# Side-chain changes in a helical minibinder against a Xanthomonadaceae glyoxalase-family protein

The chemical problem at this site is to cover a surface rich in methionine and aromatic side chains while satisfying the polar groups scattered among them. The target is a glyoxalase/fosfomycin resistance/dioxygenase domain-containing protein from Xanthomonadaceae, and the binder is a 63-residue minibinder with two helices.

Target sequence: MHITPYLYFEGTCCAAFAHYQRVLGGELMLTTYAQMPPHAGSQVAIDAAAADLVMHVTLAGSDGPRLMGSDMPPGQRLQGAKPVSVGLGFDDTLEAERAYAALAEGGQVQMPFGETFWAEGFGMCTDRFGIQWLVNGRDRSL

Starting binder: SEEEVKKKAFEKLYKFLDDVEREVRRENGDGEDVDEELAEKTFLIMHAFFAWLNKIILKLRNQ

All structures and shifts in binding described here come from computation, and none has been checked by measurement. Each design alters the incumbent, the best binder up to that point, and is compared with it. Changes always refer to binder residues.

## Design 1: F10Y, E40N and F50K

Binder Phe10, in the first helix, rests on target Met36 and Pro37. In the second helix, Glu40 has no stable partner, and Phe50 lies against target Thr31, Met36, Met55 and His56.

The predicted effect is negative, and the starting binder remains the incumbent. No reliable binding pose emerges, so the new contacts are unknown. Placing a charged lysine among methionines is a plausible cause, though the changes are not tested separately.

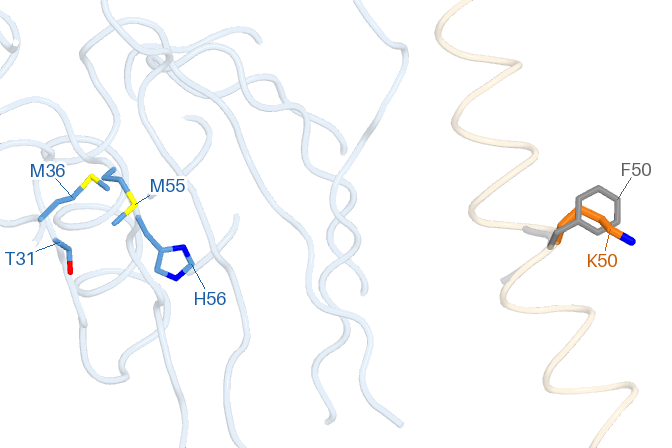
F50K near target Thr31, Met36, Met55 and His56, with the old side chain gray, the new one orange and target residues blue. These views use one predicted model apiece and draw its polar contacts as dashes; a bond that most other predictions lack is treated as absent in the text.

## Design 2: H47N and A48V

Midway along the second helix, His47 contacts target Tyr6 and Tyr8 and hydrogen-bonds to Ser70. Its neighbor Ala48 faces target Trp118 and Phe122.

Predicted affinity rises, and both changes are kept. Asn47 hydrogen-bonds to target His56 as well as Ser70, while Val48 extends its packing to Leu134. A compact amide may fit the polar groups better, and valine may fill hydrophobic space that alanine leaves empty. Either could account for the gain.

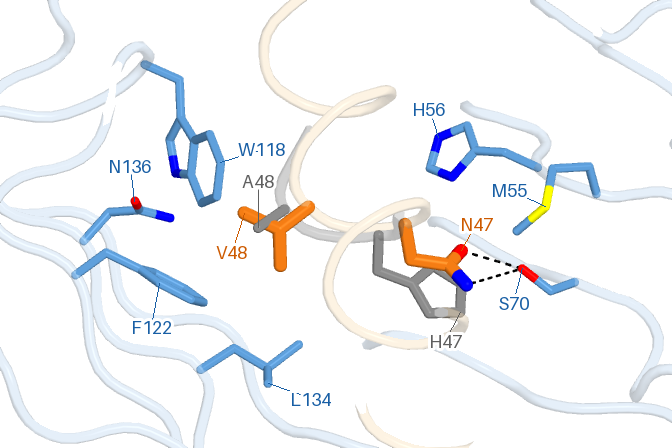
H47N and A48V with target Met55, His56, Ser70, Trp118, Phe122, Leu134 and Asn136.

## Design 3: E36D, F43W and A51T

Binder Glu36 has no consistent contact. Phe43 sits among target Tyr8, Met55, Ser70, Met72 and Pro73, and Ala51 touches Met68.

The predicted effect is positive, making this the incumbent. Trp43 reaches target Leu78 and hydrogen-bonds to Tyr33 and Ser70. Thr51 adds a hydrogen bond to target Tyr6 and packing on Pro65, whereas Asp36 only grazes Gln76. Tryptophan and threonine both combine nonpolar surface with a polar group, which probably suits these mixed surroundings.

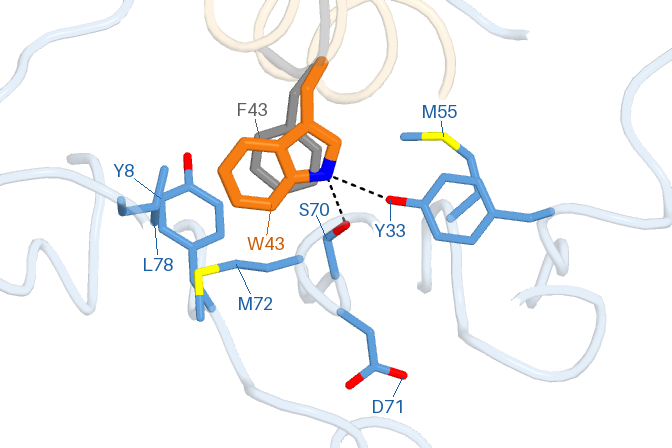
F43W with target Tyr8, Tyr33, Met55, Ser70, Asp71, Met72 and Leu78.

## Design 4: K41L

Binder Lys41 hydrogen-bonds to the backbone of target Gln110.

With leucine there, predicted affinity is essentially unchanged, and the incumbent stands. Leu41 and binder Ile45 both pick up contact with target Met124. The added packing may simply offset the lost hydrogen bond.

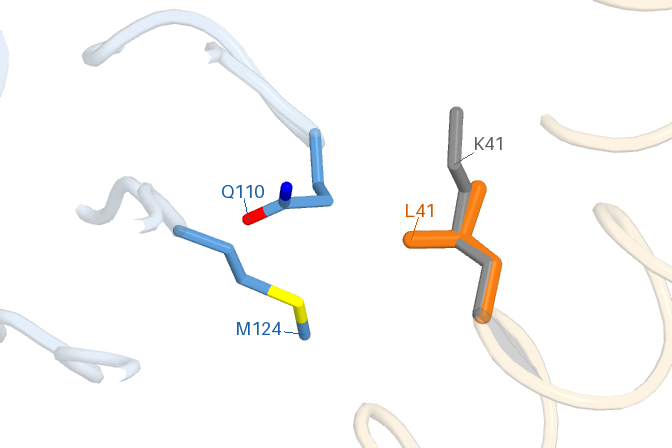
K41L with target Gln110 and Met124.

## Design 5: F10M, F16M and R25Q

All three positions lie in the first helix. Phe10 covers target Met36 and Pro37, Phe16 meets Met111, Thr116, Phe117 and Trp118, and Arg25 has no lasting partner.

The predicted effect is neutral, so the changes are dropped. The binder's new methionines preserve these contacts except that with target Thr116, and Gln25 stays unengaged. A flexible hydrophobic chain seems able to stand in for either ring.

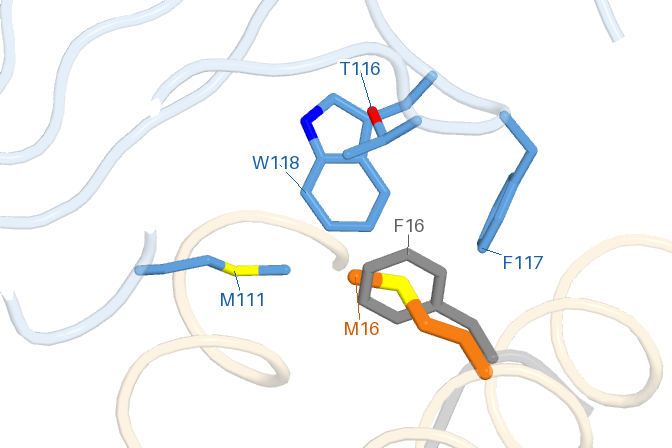
F16M with target Met111, Thr116, Phe117 and Trp118.

## Design 6: E40L, K41L and N62R

Binder Glu40 now skims target Gln76, Leu78, Lys82 and Gln132, and Lys41 bonds to the Gln110 backbone. Asn62, near the binder's C-terminus, makes no steady contact.

Predicted affinity rises, and all three changes enter the incumbent. Arg62 forms a salt bridge with target Glu27 and hydrogen-bonds to the backbone of Gly61 and Ser62. Leu41 packs against target Met111 and Met124, while Leu40 only brushes Gln76. Since K41L alone is neutral, the arginine's charge pairing is a likely contributor, although it is not isolated.

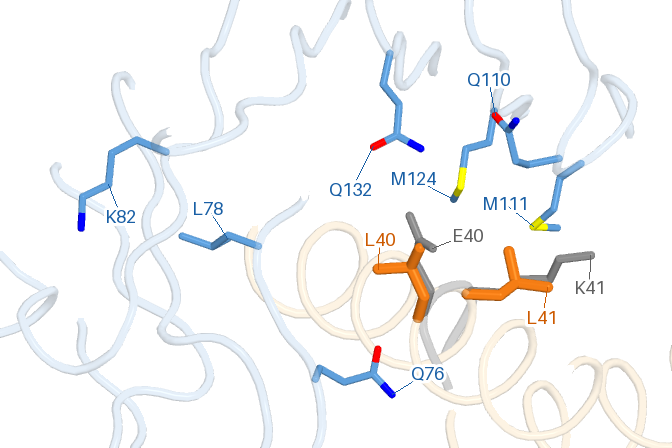
K41L and E40L with target Gln76, Leu78, Lys82, Gln110, Met111, Met124 and Gln132.

## Design 7: L13I, N54K and I56S

Binder Leu13 and Ile56 lightly touch target Phe117 and Leu142, respectively. Asn54 lies on target Met29 and hydrogen-bonds to Thr58.

Here predicted affinity falls, and the design is set aside. Lys54 trades the Thr58 bond for one to target Thr31. Ile13 and Ser56 pack against their predecessors' partners, but binder Lys8 and Lys12 lose target Leu142. The cost may come from that rearrangement, or from serine being less favorable in a helix.

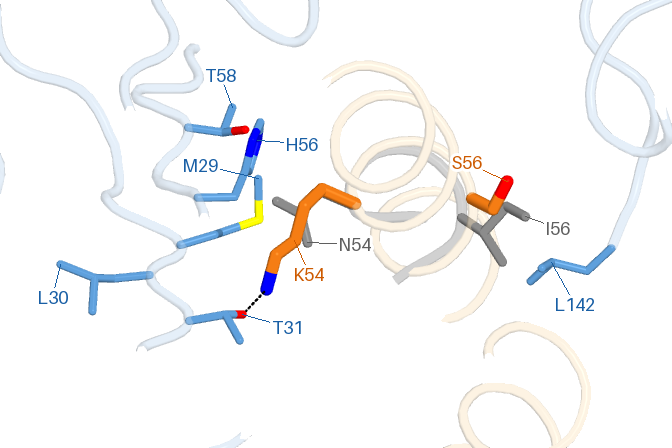
N54K and I56S with target Met29, Leu30, Thr31, His56, Thr58 and Leu142.

## Design 8: L40Q

Binder Leu40 makes only glancing contact with target Gln76.

Glutamine leaves predicted affinity about level and is not adopted. Gln40 touches the same residue just as lightly, suggesting that this peripheral position does not require a hydrophobic side chain.

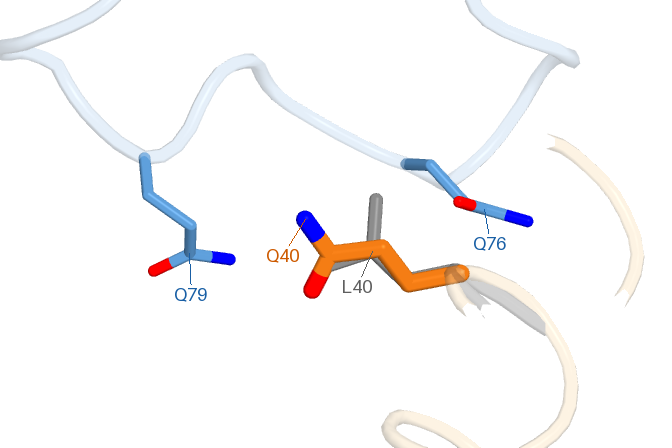
L40Q with target Gln76 and Gln79.

## Design 9: Y14G, W43L and N47Y

Binder Tyr14 lies against target Pro37 and His39, hydrogen-bonding to the Pro37 backbone. Trp43 fills the pocket around target Tyr8 and bonds to Tyr33 and Ser70, while Asn47 bonds to His56.

The predicted effect is strongly negative, and the incumbent holds. Gly14 loses the tyrosine's contacts, and Leu43 retains only target Tyr8. Tyr47 bonds to target Ser70 and the Leu7 backbone but gives up His56. Its new contacts apparently cannot offset the loss of two aromatic anchors, and glycine may also loosen the helix.

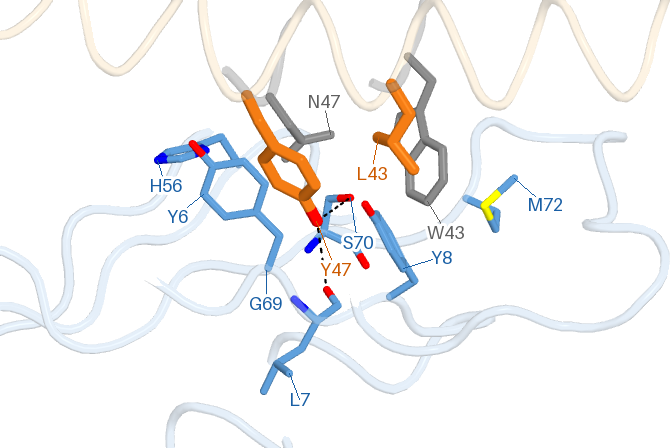
W43L and N47Y with target Tyr6, Leu7, Tyr8, His56, Gly69, Ser70 and Met72.

## Design 10: E37M

Binder Glu37, early in the second helix, has no persistent contact with the target.

The change to methionine has a positive predicted effect and is carried forward. Met37 has no stable partner either, although binder Leu41 shifts its packing from target Met111 to Gln110. The contacts do not explain the gain.

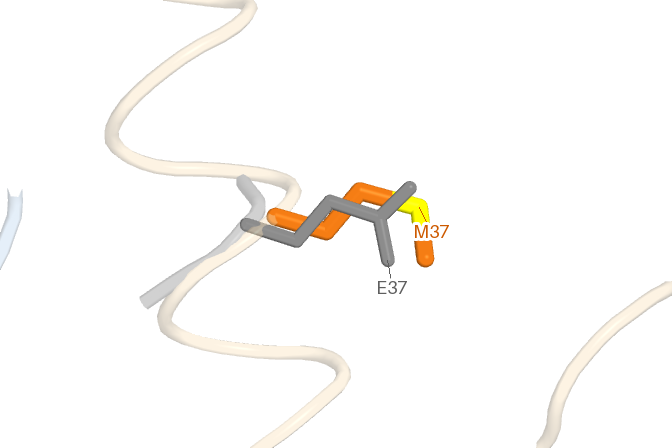
E37M, with no target residue close enough to be drawn.

## Design 11: L13F and L40Y

Binder Leu13 grazes target Phe117, and Leu40 now packs against Leu78 and Ala81.

Predicted affinity falls, so both leucines stay. Phe13 settles on target Phe117, and Tyr40 hydrogen-bonds to Gln132 but loses Ala81. Binder Leu44 also loses target Tyr8, so one of the larger rings may disturb neighboring packing.

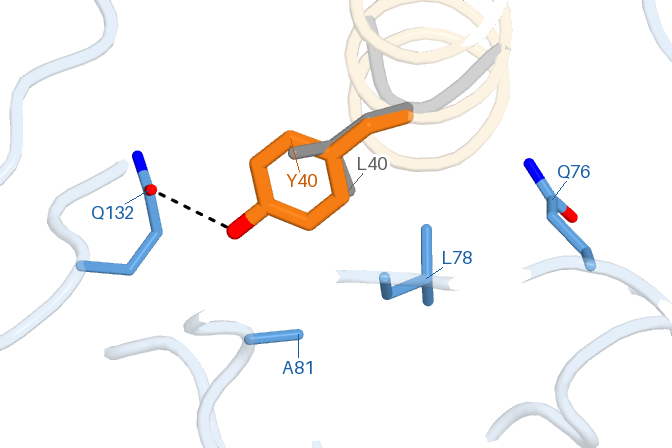
L40Y with target Gln76, Leu78, Ala81 and Gln132.

## Design 12: L44F

Binder Leu44 sits between target Tyr8 and Met124.

Phenylalanine has a negative predicted effect and is discarded. It keeps both partners and adds target Gln132, but binder Leu40 loses Ala81 and Leu41 moves from Gln110 to Met111. The ring is probably too bulky to fit without displacing this part of the helix.

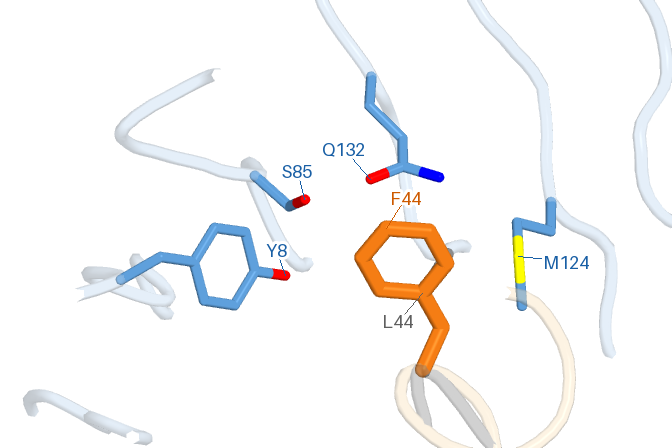
L44F with target Tyr8, Ser85, Met124 and Gln132.

## Design 13: W43Y, N47H and T51A

These binder residues occupy successive helical turns. Trp43 hydrogen-bonds to target Tyr33 and Ser70, Asn47 to His56, and Thr51 to Tyr6.

Predicted affinity falls sharply, leaving the incumbent in place. Tyr43 keeps the Ser70 bond but loses target Tyr33 and Leu78, and Ala51 retains only Met68. His47 still bonds to target His56 and packs more widely than asparagine. The missing interactions at positions 43 and 51 are a likely cause, though histidine could also crowd the site.

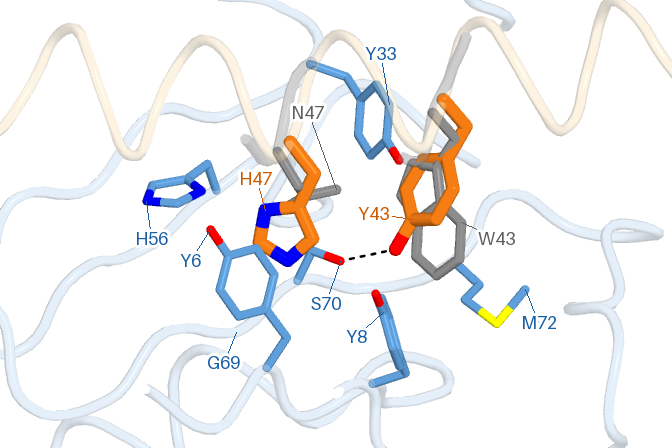
W43Y and N47H with target Tyr6, Tyr8, Tyr33, His56, Gly69, Ser70 and Met72.

## Design 14: L40E, W43F and T51A

Binder Leu40 contacts target Leu78 and Ala81. Trp43 bonds to target Tyr33 and Ser70, and Thr51 to Tyr6.

Restoring the starting residues has a large negative predicted effect, and the design is rejected. Glu40 gains a salt bridge with target Lys82, but neither Phe43 nor Ala51 can form its predecessor's hydrogen bonds. Asn47 is intact here, which strengthens the inference that positions 43 and 51 matter, without separating them.

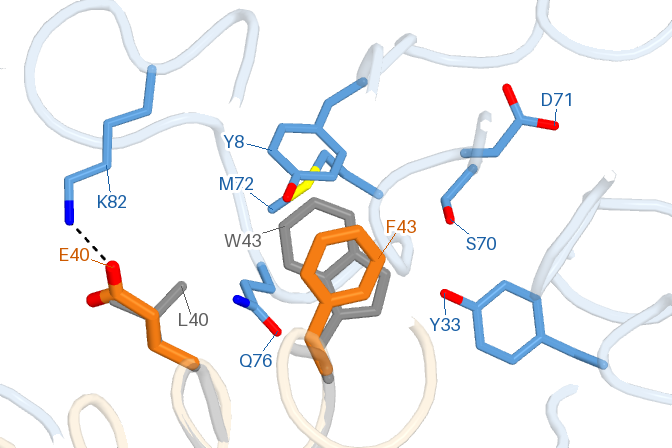
W43F and L40E with target Tyr8, Tyr33, Ser70, Asp71, Met72, Gln76 and Lys82.

## Design 15: L38F

Binder Leu38 just reaches target Gln43.

Predicted affinity holds roughly steady, and leucine is retained. Phe38 brushes target Ser42 instead, suggesting that this position offers a ring little surface to pack against.

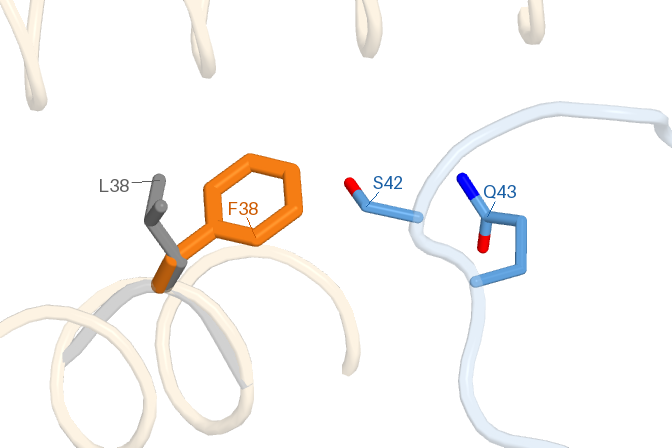
L38F with target Ser42 and Gln43.

## Design 16: L17F, F49N and R62N

Binder Leu17 has no regular target contact, and Phe49 packs against target Phe117. Arg62 engages target Glu27 and the backbone of Gly61 and Ser62.

A steep fall in predicted affinity follows, and the changes are dropped. Phe17 and Asn62 find no steady partners, while Asn49 touches target Trp118 instead of Phe117. Losing the salt bridge and putting an amide on an aromatic patch could both contribute.

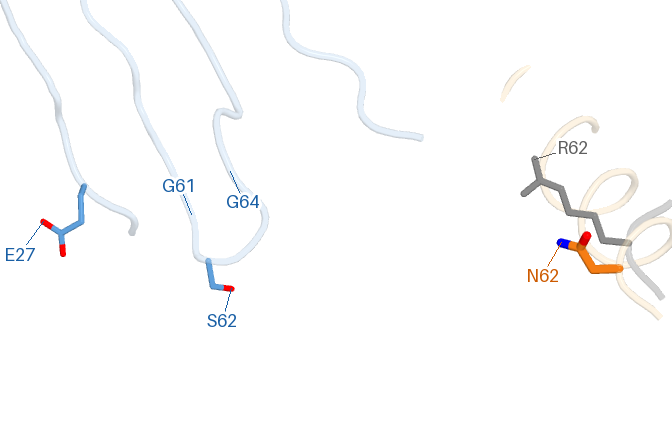
R62N with target Glu27, Gly61, Ser62 and Gly64.

## The resulting binder

Design 10 is the best overall, carrying E36D, E37M, E40L, K41L, F43W, H47N, A48V, A51T and N62R. Its interface is modelled with confidence, and its predicted affinity is far above that of the starting binder.

Final sequence: SEEEVKKKAFEKLYKFLDDVEREVRRENGDGEDVDDMLALLTWLIMNVFFTWLNKIILKLRRQ

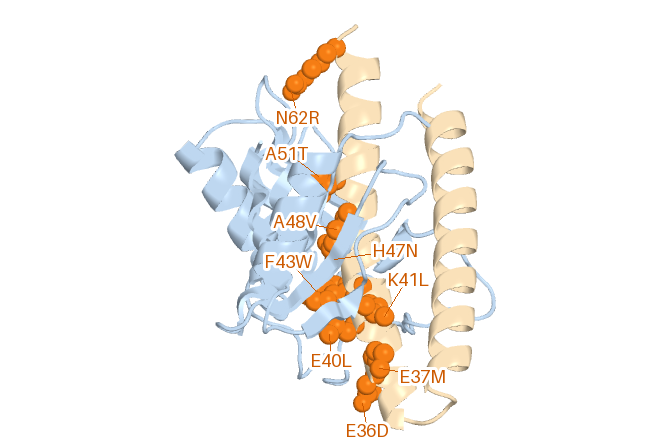
The final complex, with the target pale blue, the binder pale orange and side chains that differ from the start shown as orange spheres.

## What the predictions favor at this site

The binder's second helix carries most of the interface. The predictions favor tryptophan at 43, compact asparagine at 47 and threonine at 51, combining packing with hydrogen bonds to target Tyr33, Ser70, His56 and Tyr6. They also favor leucine at 44, valine at 48 against the target's aromatic patch, and arginine at 62 near target Glu27. Most of these preferences are inferred from grouped changes.

Binder Tyr14, Phe49 and Phe50 appear worth keeping aromatic. Trp52, never varied, packs against target Phe117 and Trp118. Positions 10 and 16 accept methionine, position 40 takes leucine or glutamine, and methionine is preferred to glutamate at 37 for no evident reason.

The predictions argue against a ring at 44 and, less directly, against smaller residues at 43, bulky ones at 40 or 47, and polar ones at 49 or 50. A newly gained contact does not by itself raise predicted affinity, particularly when neighboring residues lose theirs.